Editing a minibinder against a Fur family transcriptional regulator

The starting design was a 76-residue minibinder built from beta strands, modelled against a Fur family transcriptional regulator from Xenophilus. It sat with its first strand paired alongside a strand near the target's C-terminus, so that the two proteins shared a sheet.

Target sequence: MTPQPASPLLERLRRAGLRPTAARLGILQVFAAAPQEALCAEEVFRRALRQGAPGSLGTVYRTVYQLEARGLLLGETAADGMARYRLTPEGPAACPPLRLRCPSSGRLLELADAPLKERLVAVARREGVDLRGMALVIAPVDEAPGLAR

Starting binder sequence: GERLNFALVLLRRDRGELRFRVYRLESDDPRTIWQIRNGERRPFATILERRREGDAVVLRFRARDGSLFTAVLEPQ

Structure prediction before any mutation:
């Protein structure tokens, strides 16, 4: 798989409000070359070195954290307790399934209402939240809670 | 500890309309759920219970306004 050209990744960084430093671009290029793999920070560092990107493991940890906080990477914890990351999918709205918890059985019920999903994605974008590849917890509430934005 | 990432979607009916409020949340310690916003991490809620049910993690947590939530997070 060929690495994604830097120009599209540069635009993703700008849209996320991040300056396109060499460290950020280099790390995103590692993930773009392996879009279906979840990588720990140490593996990201090894691959960045093979691609000729100088830097430290500490820089990789900080950069991966920054990129995840801005929604460019999705983080997960493997069964061994190690944090792993992958590139957030792009393209047509990749919204996770809308699921509600059934109160009687505790099972998750999937809602396949495309207009509702589109409205949810629009609200999330206004709040700066990218739902793609993210677990959703949907909680009905009776009135607006006192939680600040 | 196990690190969890999820979006909390509060769904409310307001005079016949559905309205949403969305929070990006994470948990990387046994006590606190953090909100990620604008590249920053802030306390959002206190974890009251965390347990595993099969492949899912069940969280019960109290937000700063006293609201209680239950999250069931399955592997993606």
């Amino acid at each position: 798989m060929t690495p994604q050209p830097a120009s599209p990744l540069l635009e993703r960084l700008r849209r996320a409000g991040l300056r396109p430093t060499a460290a950020r671009l280099g790390i995103l290029q590692v993930f773009a070359a392996a879009p279906q793999e979840a990588l720990c920070a140490e593996e990201v560092f090894r691959r960045a070195l093979r691609q000729g990107a100088p830097g430290s493991l500490g820089t990789v940890y900080r950069t991966v954290y920054q990129l995840e906080a801005r929604g460019l990477l999705l983080g997960e914890t493997a069964a061994d307790g190690m944090a792993r990351y992958r590139l957030t999918p792009e393209g047509p709205a990749a919204c996770p399934p809308l699921r509600l918890r059934c109160p009687s059985s505790g099972r998750l019920l999937e809602l396949a209402d495309a207009p509702l999903k589109e409205r949810l994605v629009a609200v999330a974008r206004r709040e700066g939240v990218d739902l793609r590849g993210m677990a959703l917890v949907i909680a009905p509430v009776d009135e607006a809670p006192g939680l600040a934005r | 500890g196990e690190r969890l990432n999820f979006a909390l979607v509060l769904l409310r009916r307001d005079r016949g309309e559905l309205r949403f409020r969305v929070y990006r949340l994470e948990s990387d310690d046994p006590r606190t759920i953090w909100q990620i916003r604008n590249g920053e991490r802030r306390p959002f809620a206190t974890i009251l219970e965390r347990r595993r049910e099969g492949d899912a993690v069940v969280l019960r947590f109290r937000a700063r306004d006293g609201s209680l939530f239950t999250a069931v997070l399955e592997p993606q």

Binder Ala7, Val9 and Leu11 made backbone hydrogen bonds along the target from Ala135 to Val141. On the binder's second strand, Phe20 and Val22 rested against the target helix carrying Leu116, Leu120 and Ala124. The target's tail lay across binder Leu10, Arg12, Arg21 and Tyr23, while the binder's sixth strand met target Arg101, Val137 and Ala139.

All structures and outcomes here came from computation, and no affinity was measured. Each design was made from the current lead, the best design up to that point.

1. The first design combined F20I and A71L, and it came out far behind the starting design in the prediction. Binder Phe20 had spread its ring over target Leu116, Arg119, Leu120 and Val123, while Ala71, on the sixth strand, had touched target Val137. The edited binder could not be placed reliably. Isoleucine may have covered too little of the helix, or leucine may have crowded a small space.

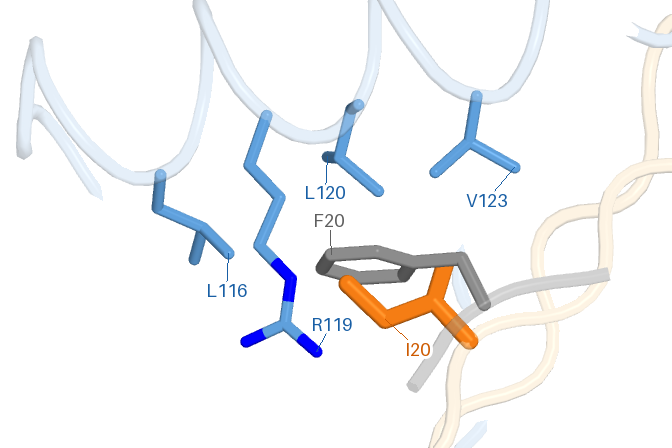
F20I beside target Leu116, Arg119, Leu120 and Val123, with the old side chain in gray, the new one in orange and target residues in blue. Each close-up shows one of several predicted models, with close polar atoms joined by dashes; a bond that most other predictions lack is treated as absent in the text.

2. F6N and L11R, both on the first strand, were together predicted to be strongly deleterious. Binder Phe6 had lain against target Ala135 and Val137, and Leu11 against target Ile138. No dependable pose emerged afterward. Both edits put polar groups at hydrophobic contacts along the paired strands, a plausible cost, though their shares could not be separated.

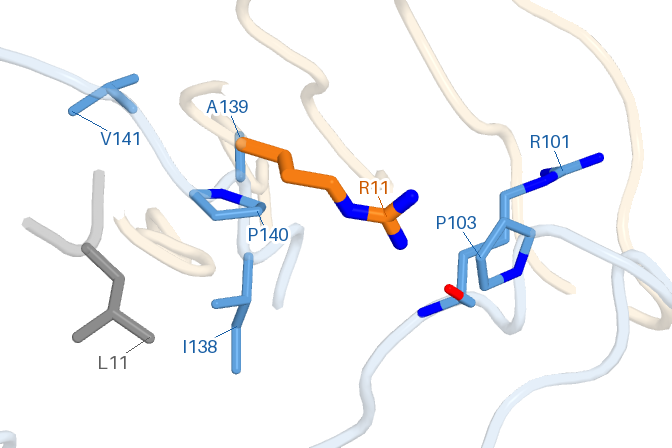
L11R, with the variant laid onto the earlier pose, near target Arg101, Ile138, Ala139 and Val141.

3. With L10V alone, the modelled interaction got much weaker. Binder Leu10 had reached from the first strand to target Val141 and Pro145, and with valine the binding arrangement became uncertain. Valine is still hydrophobic, but it is shorter and branches closer to the backbone, which suggested that reach and shape mattered here.

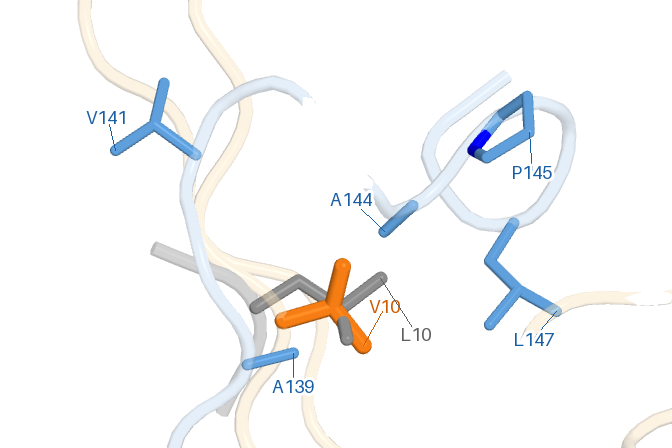
L10V among target Ala139, Val141, Pro145 and Leu147.

4. The pair R21L and V22D, on the second strand, was expected to reduce affinity sharply. Binder Arg21 had hydrogen-bonded to the backbone of target Pro145 and Leu147, and Val22 had nestled against target Ala124 and Val129. The new complex was too uncertain to read. Leucine's side chain cannot donate hydrogen bonds, and aspartate is costly to bury among nonpolar groups, so either edit could have been responsible.

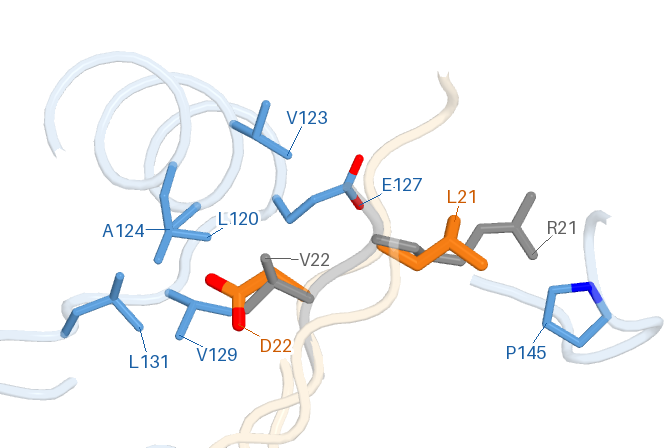
V22D and R21L, with the variant laid onto the earlier pose, near target Ala124, Glu127, Val129 and Pro145.

5. A design carrying A7W and R24K fell far behind in the prediction. Binder Ala7 had sat within the strand pairing, against target Met134. Binder Arg24 had touched target Val129 and Met134 and hydrogen-bonded to the backbone of Glu68 and Ala69. With no trustworthy pose to inspect, two explanations stayed open: tryptophan may have been too bulky, or lysine may have failed to reproduce arginine's hydrogen bonds.

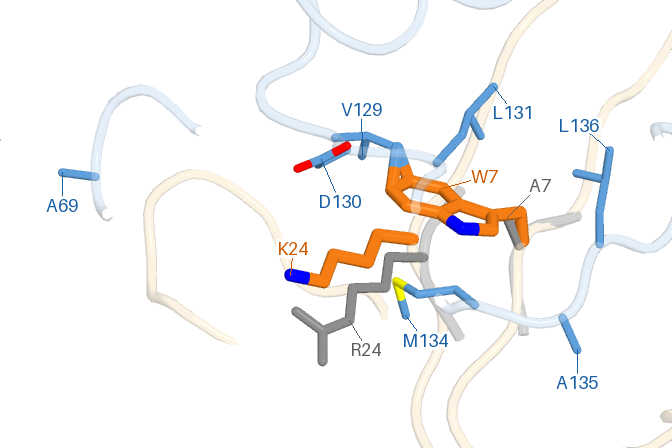
A7W and R24K near target Ala69, Val129, Met134 and Ala135.

6. The single edit G39I was predicted to be highly deleterious. Gly39, in a binder loop, had only grazed target Ala69 and Arg70, yet its replacement left the binder without a settled position. Such light contact explained little. The loop may have needed a backbone shape available to glycine, or lacked room for a side chain.

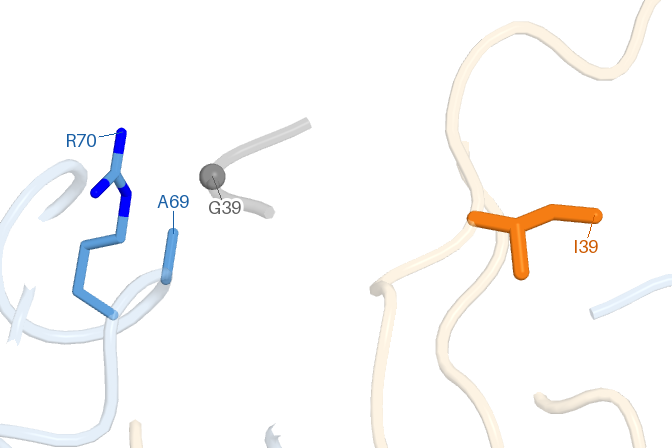
G39I, with the variant laid onto the earlier pose, beside target Ala69 and Arg70.

7. V22N made the modelled interaction much weaker. Binder Val22 had fitted against target Ala124 and Val129, and the asparagine design found no convincing placement. Because asparagine is uncharged, the result suggested that losing valine's nonpolar, strand-favoring side chain was costly in itself, a reading that also fitted the earlier aspartate.

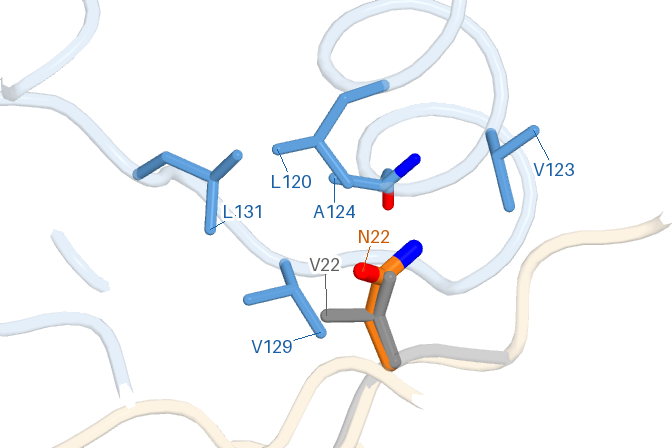
V22N, with the variant laid onto the earlier pose, among target Leu120, Ala124, Val129 and Leu131.

8. Next came L10V with F20P, a combination expected to reduce affinity greatly. Neither the contact of binder position 10 with the target's tail nor that of position 20 with the helix could be confirmed. Proline removes the aromatic ring and tends to disrupt a strand, but L10V had been damaging alone, so proline's contribution remained unknown.

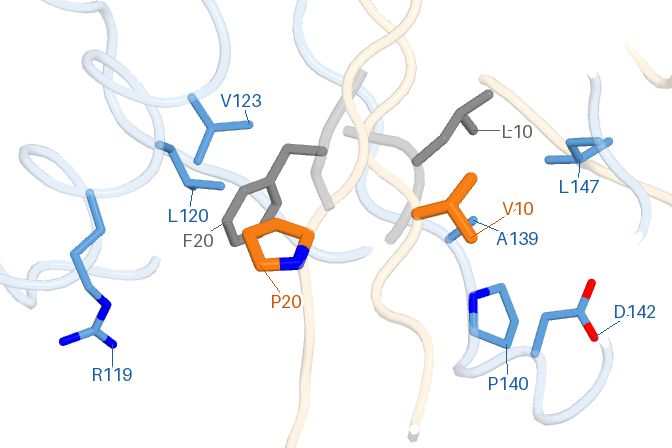
F20P and L10V near target Arg119, Leu120, Val123, Ala139 and Leu147.

9. A7I together with L18E came out far behind in the prediction. Binder Ala7 had adjoined target Met134, while Leu18, on the second strand, had brushed target Leu116 and Arg119. Glutamate might in principle have paired with that arginine, but no reliable structure showed it. Like tryptophan, isoleucine may have overfilled position 7, although neither was tried alone.

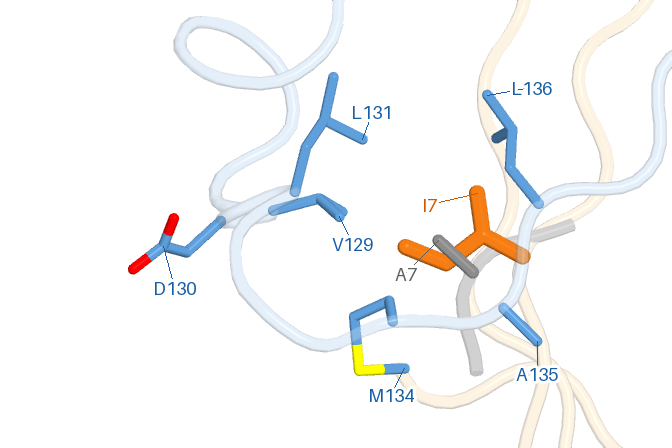
A7I near target Val129, Leu131, Met134 and Leu136.

10. When L10V was paired with F20M, the modelled interaction became far weaker. The binder's placement was again doubtful. Methionine is hydrophobic but lacks the flat ring that binder Phe20 had laid on the target helix. Whether it could have served was unresolved, since L10V was sufficient for a large loss. The starting design remained the current lead.

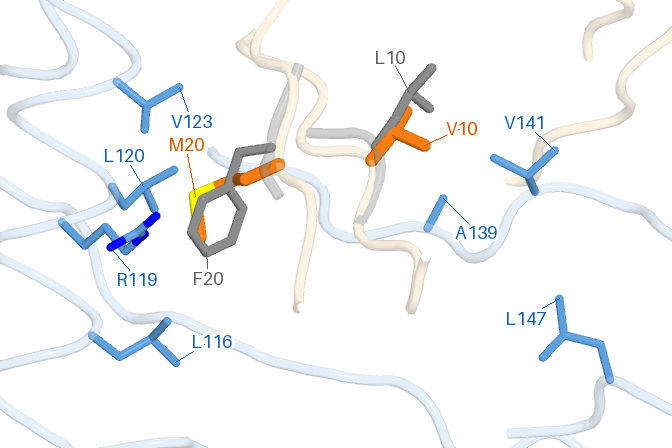
F20M and L10V near target Leu116, Leu120, Val123 and Val141.

11. R12Y and T70F were together predicted to be beneficial, and this design became the current lead. On the first strand, binder Tyr12 kept arginine's contacts with target Val141, Glu143 and Ala144 and exchanged Asp142 for Pro145. On the sixth, Phe70 leaned on target Arg101, which threonine had only skimmed. Binder Arg21 also gained target Arg149, while binder Asp65 let go of target Gly146. Aromatic rings often sit well against proline, which may have helped, but neither edit could be credited alone. Both were carried forward.

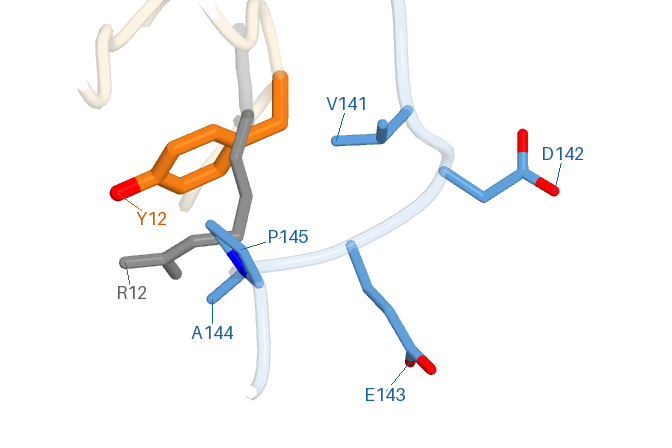
R12Y beside the target stretch from Val141 to Pro145.

12. Y12E put the design far behind the current lead in the prediction. Binder Glu12 touched only target Val141, giving up Glu143, Ala144 and Pro145. Further along the tail, binder Tyr23 lost a hydrogen bond to target Leu147, and binder Ala63 and Arg37 lost contact with target Leu147 and Arg149, respectively. New contacts with target Gly133 and Gly146 did not compensate. Removing the ring probably loosened the tail, perhaps aided by repulsion from target Asp142 and Glu143.

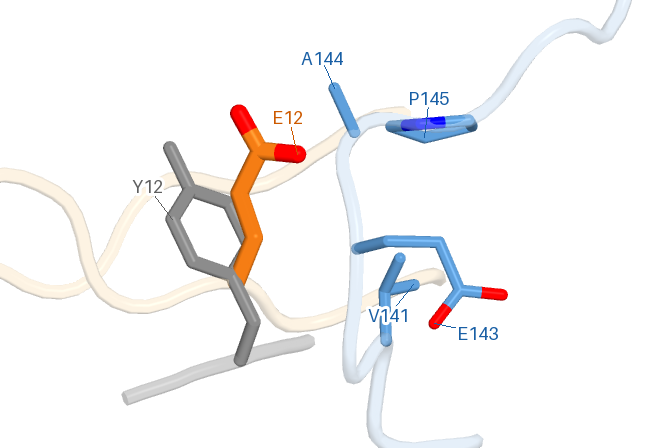
Y12E with target Val141, Glu143, Ala144 and Pro145.

13. The combination of F6L and Y12M was expected to reduce affinity. Binder Leu6 still met target Ala135 and Val137, but Met12 retained only target Val141. Among other shifts, binder Arg21 stopped resting on target Pro145, and binder Asp65 regained target Gly146. Uncharged methionine lost the same local contacts as glutamate, suggesting that side-chain shape mattered at position 12, though F6L may have shared the cost.

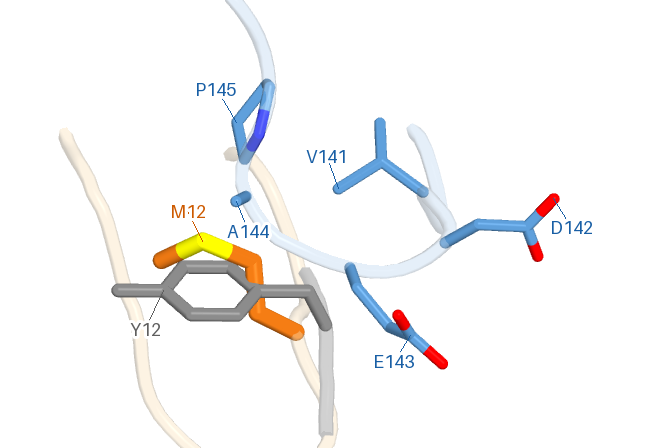
Y12M alongside target residues Val141 through Pro145.

14. With L73E, the modelled interaction got weaker. Binder Leu73, on the sixth strand, had lain at the fringe of target Ala135 and Val137, and glutamate stayed marginally near Ala135 alone. Binder Leu11 lost its contact with target Ile138, as did binder Gln76 with target Ala135. A charge beside this nonpolar seam may have disturbed the fit indirectly.

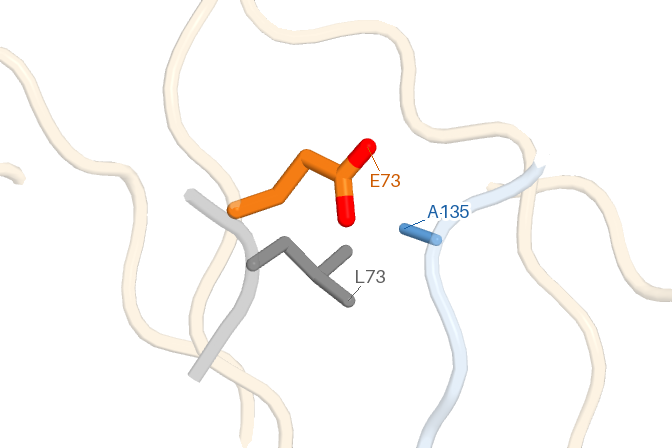
L73E, with the old binder laid onto the new pose, near target Ala135.

15. V72A was predicted to be strongly deleterious. Binder Val72, also on the sixth strand, had pressed against target Arg101, whereas alanine made no consistent contact with the target. Binder Gln76 again lost target Ala135. Valine may have supplied a surface for the hydrocarbon part of the arginine while also steadying its own strand.

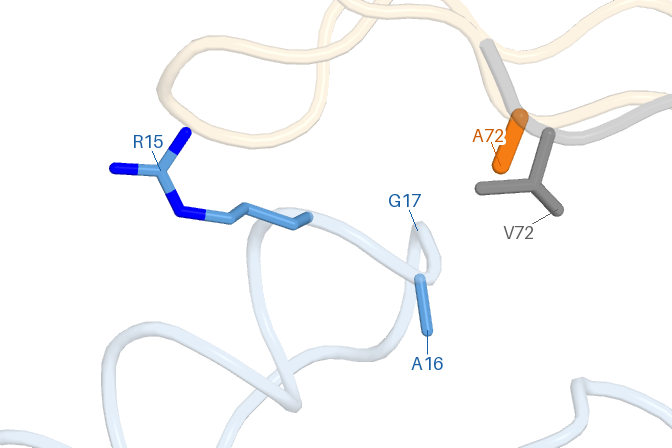
V72A, with the old binder laid onto the new pose, shown with target Arg15, Ala16 and Gly17.

16. F20H combined with Q35E finished far behind in the prediction. Binder Phe20 had covered a largely hydrophobic face of the target helix, while Gln35, on the third strand, had scarcely reached target Arg149. The edited design had no credible pose. The smaller, more polar histidine ring seemed the likelier cause, but the edits were not tried separately.

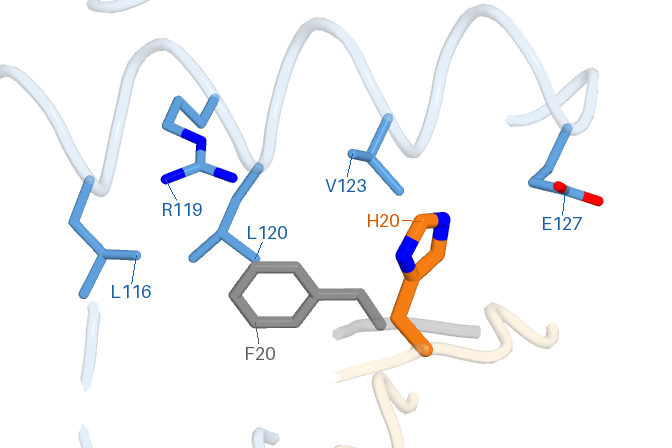
F20H near target Leu116, Arg119, Leu120, Val123 and Glu127.

17. F70I was expected to enhance affinity, and this design became the current lead. Binder Ile70 gave up phenylalanine's contact with target Arg101 and only grazed Val137. Elsewhere, binder Arg3 gained a backbone hydrogen bond with target Thr77, and binder Glu2 and Gln76 reached target Ala78 and Arg86, respectively, while some contacts with target Met134 and Ala135 disappeared. The local contacts did not explain the gain. Isoleucine favors strands and may have helped the sheet settle.

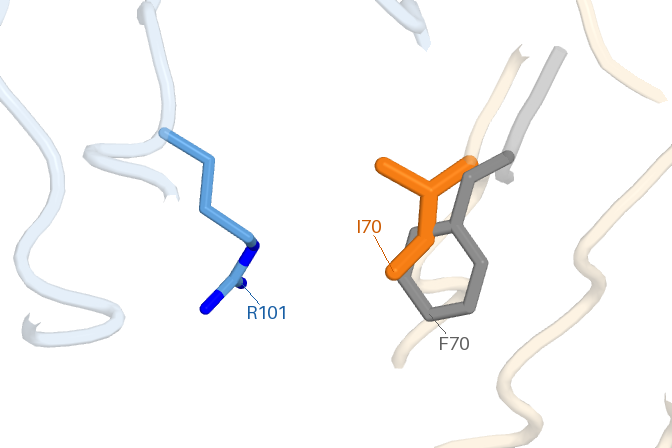
F70I beside target Arg101.

That design was the best overall. It came out far ahead of the start in the prediction, with a confidently modelled interface, and differed from it by R12Y and T70I.

Final binder sequence: GERLNFALVLLYRDRGELRFRVYRLESDDPRTIWQIRNGERRPFATILERRREGDAVVLRFRARDGSLFIAVLEPQ

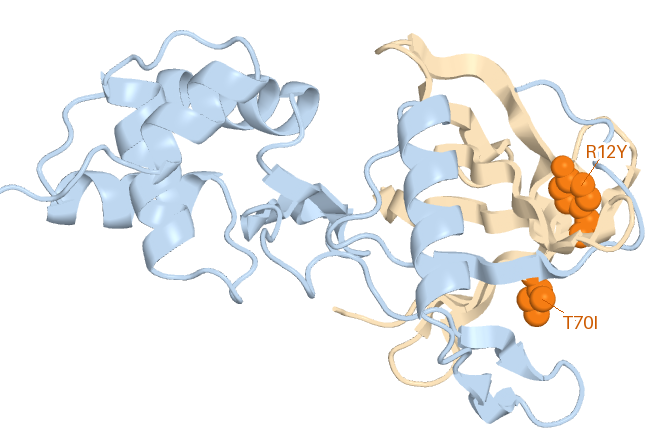
The final complex, with the target in pale blue, the binder in pale orange and the changed side chains, Tyr12 and Ile70, as orange spheres.

Against this target, the predictions favored a binder that paired its first strand with target Ala135 to Val141 and flanked that pairing with hydrophobic side chains. The clearest evidence came from single edits to the binder. They favored leucine over valine at position 10 and tyrosine over glutamate at 12, both facing the target's tail. They also favored valine at 22 against target Ala124 and Val129, valine at 72 against target Arg101, leucine at 73, and isoleucine over phenylalanine at 70.

Combined edits gave more tentative support for keeping the binder's Phe20 on the helix, small Ala7 in the strand pairing, hydrophobic Phe6 and Leu11, and hydrogen-bonding Arg21. The predictions disfavored polar or charged replacements along the hydrophobic seam, shorter side chains at binder positions 10 and 72, an acid facing the target's acidic Asp142 and Glu143, and a bulky residue in place of binder Gly39.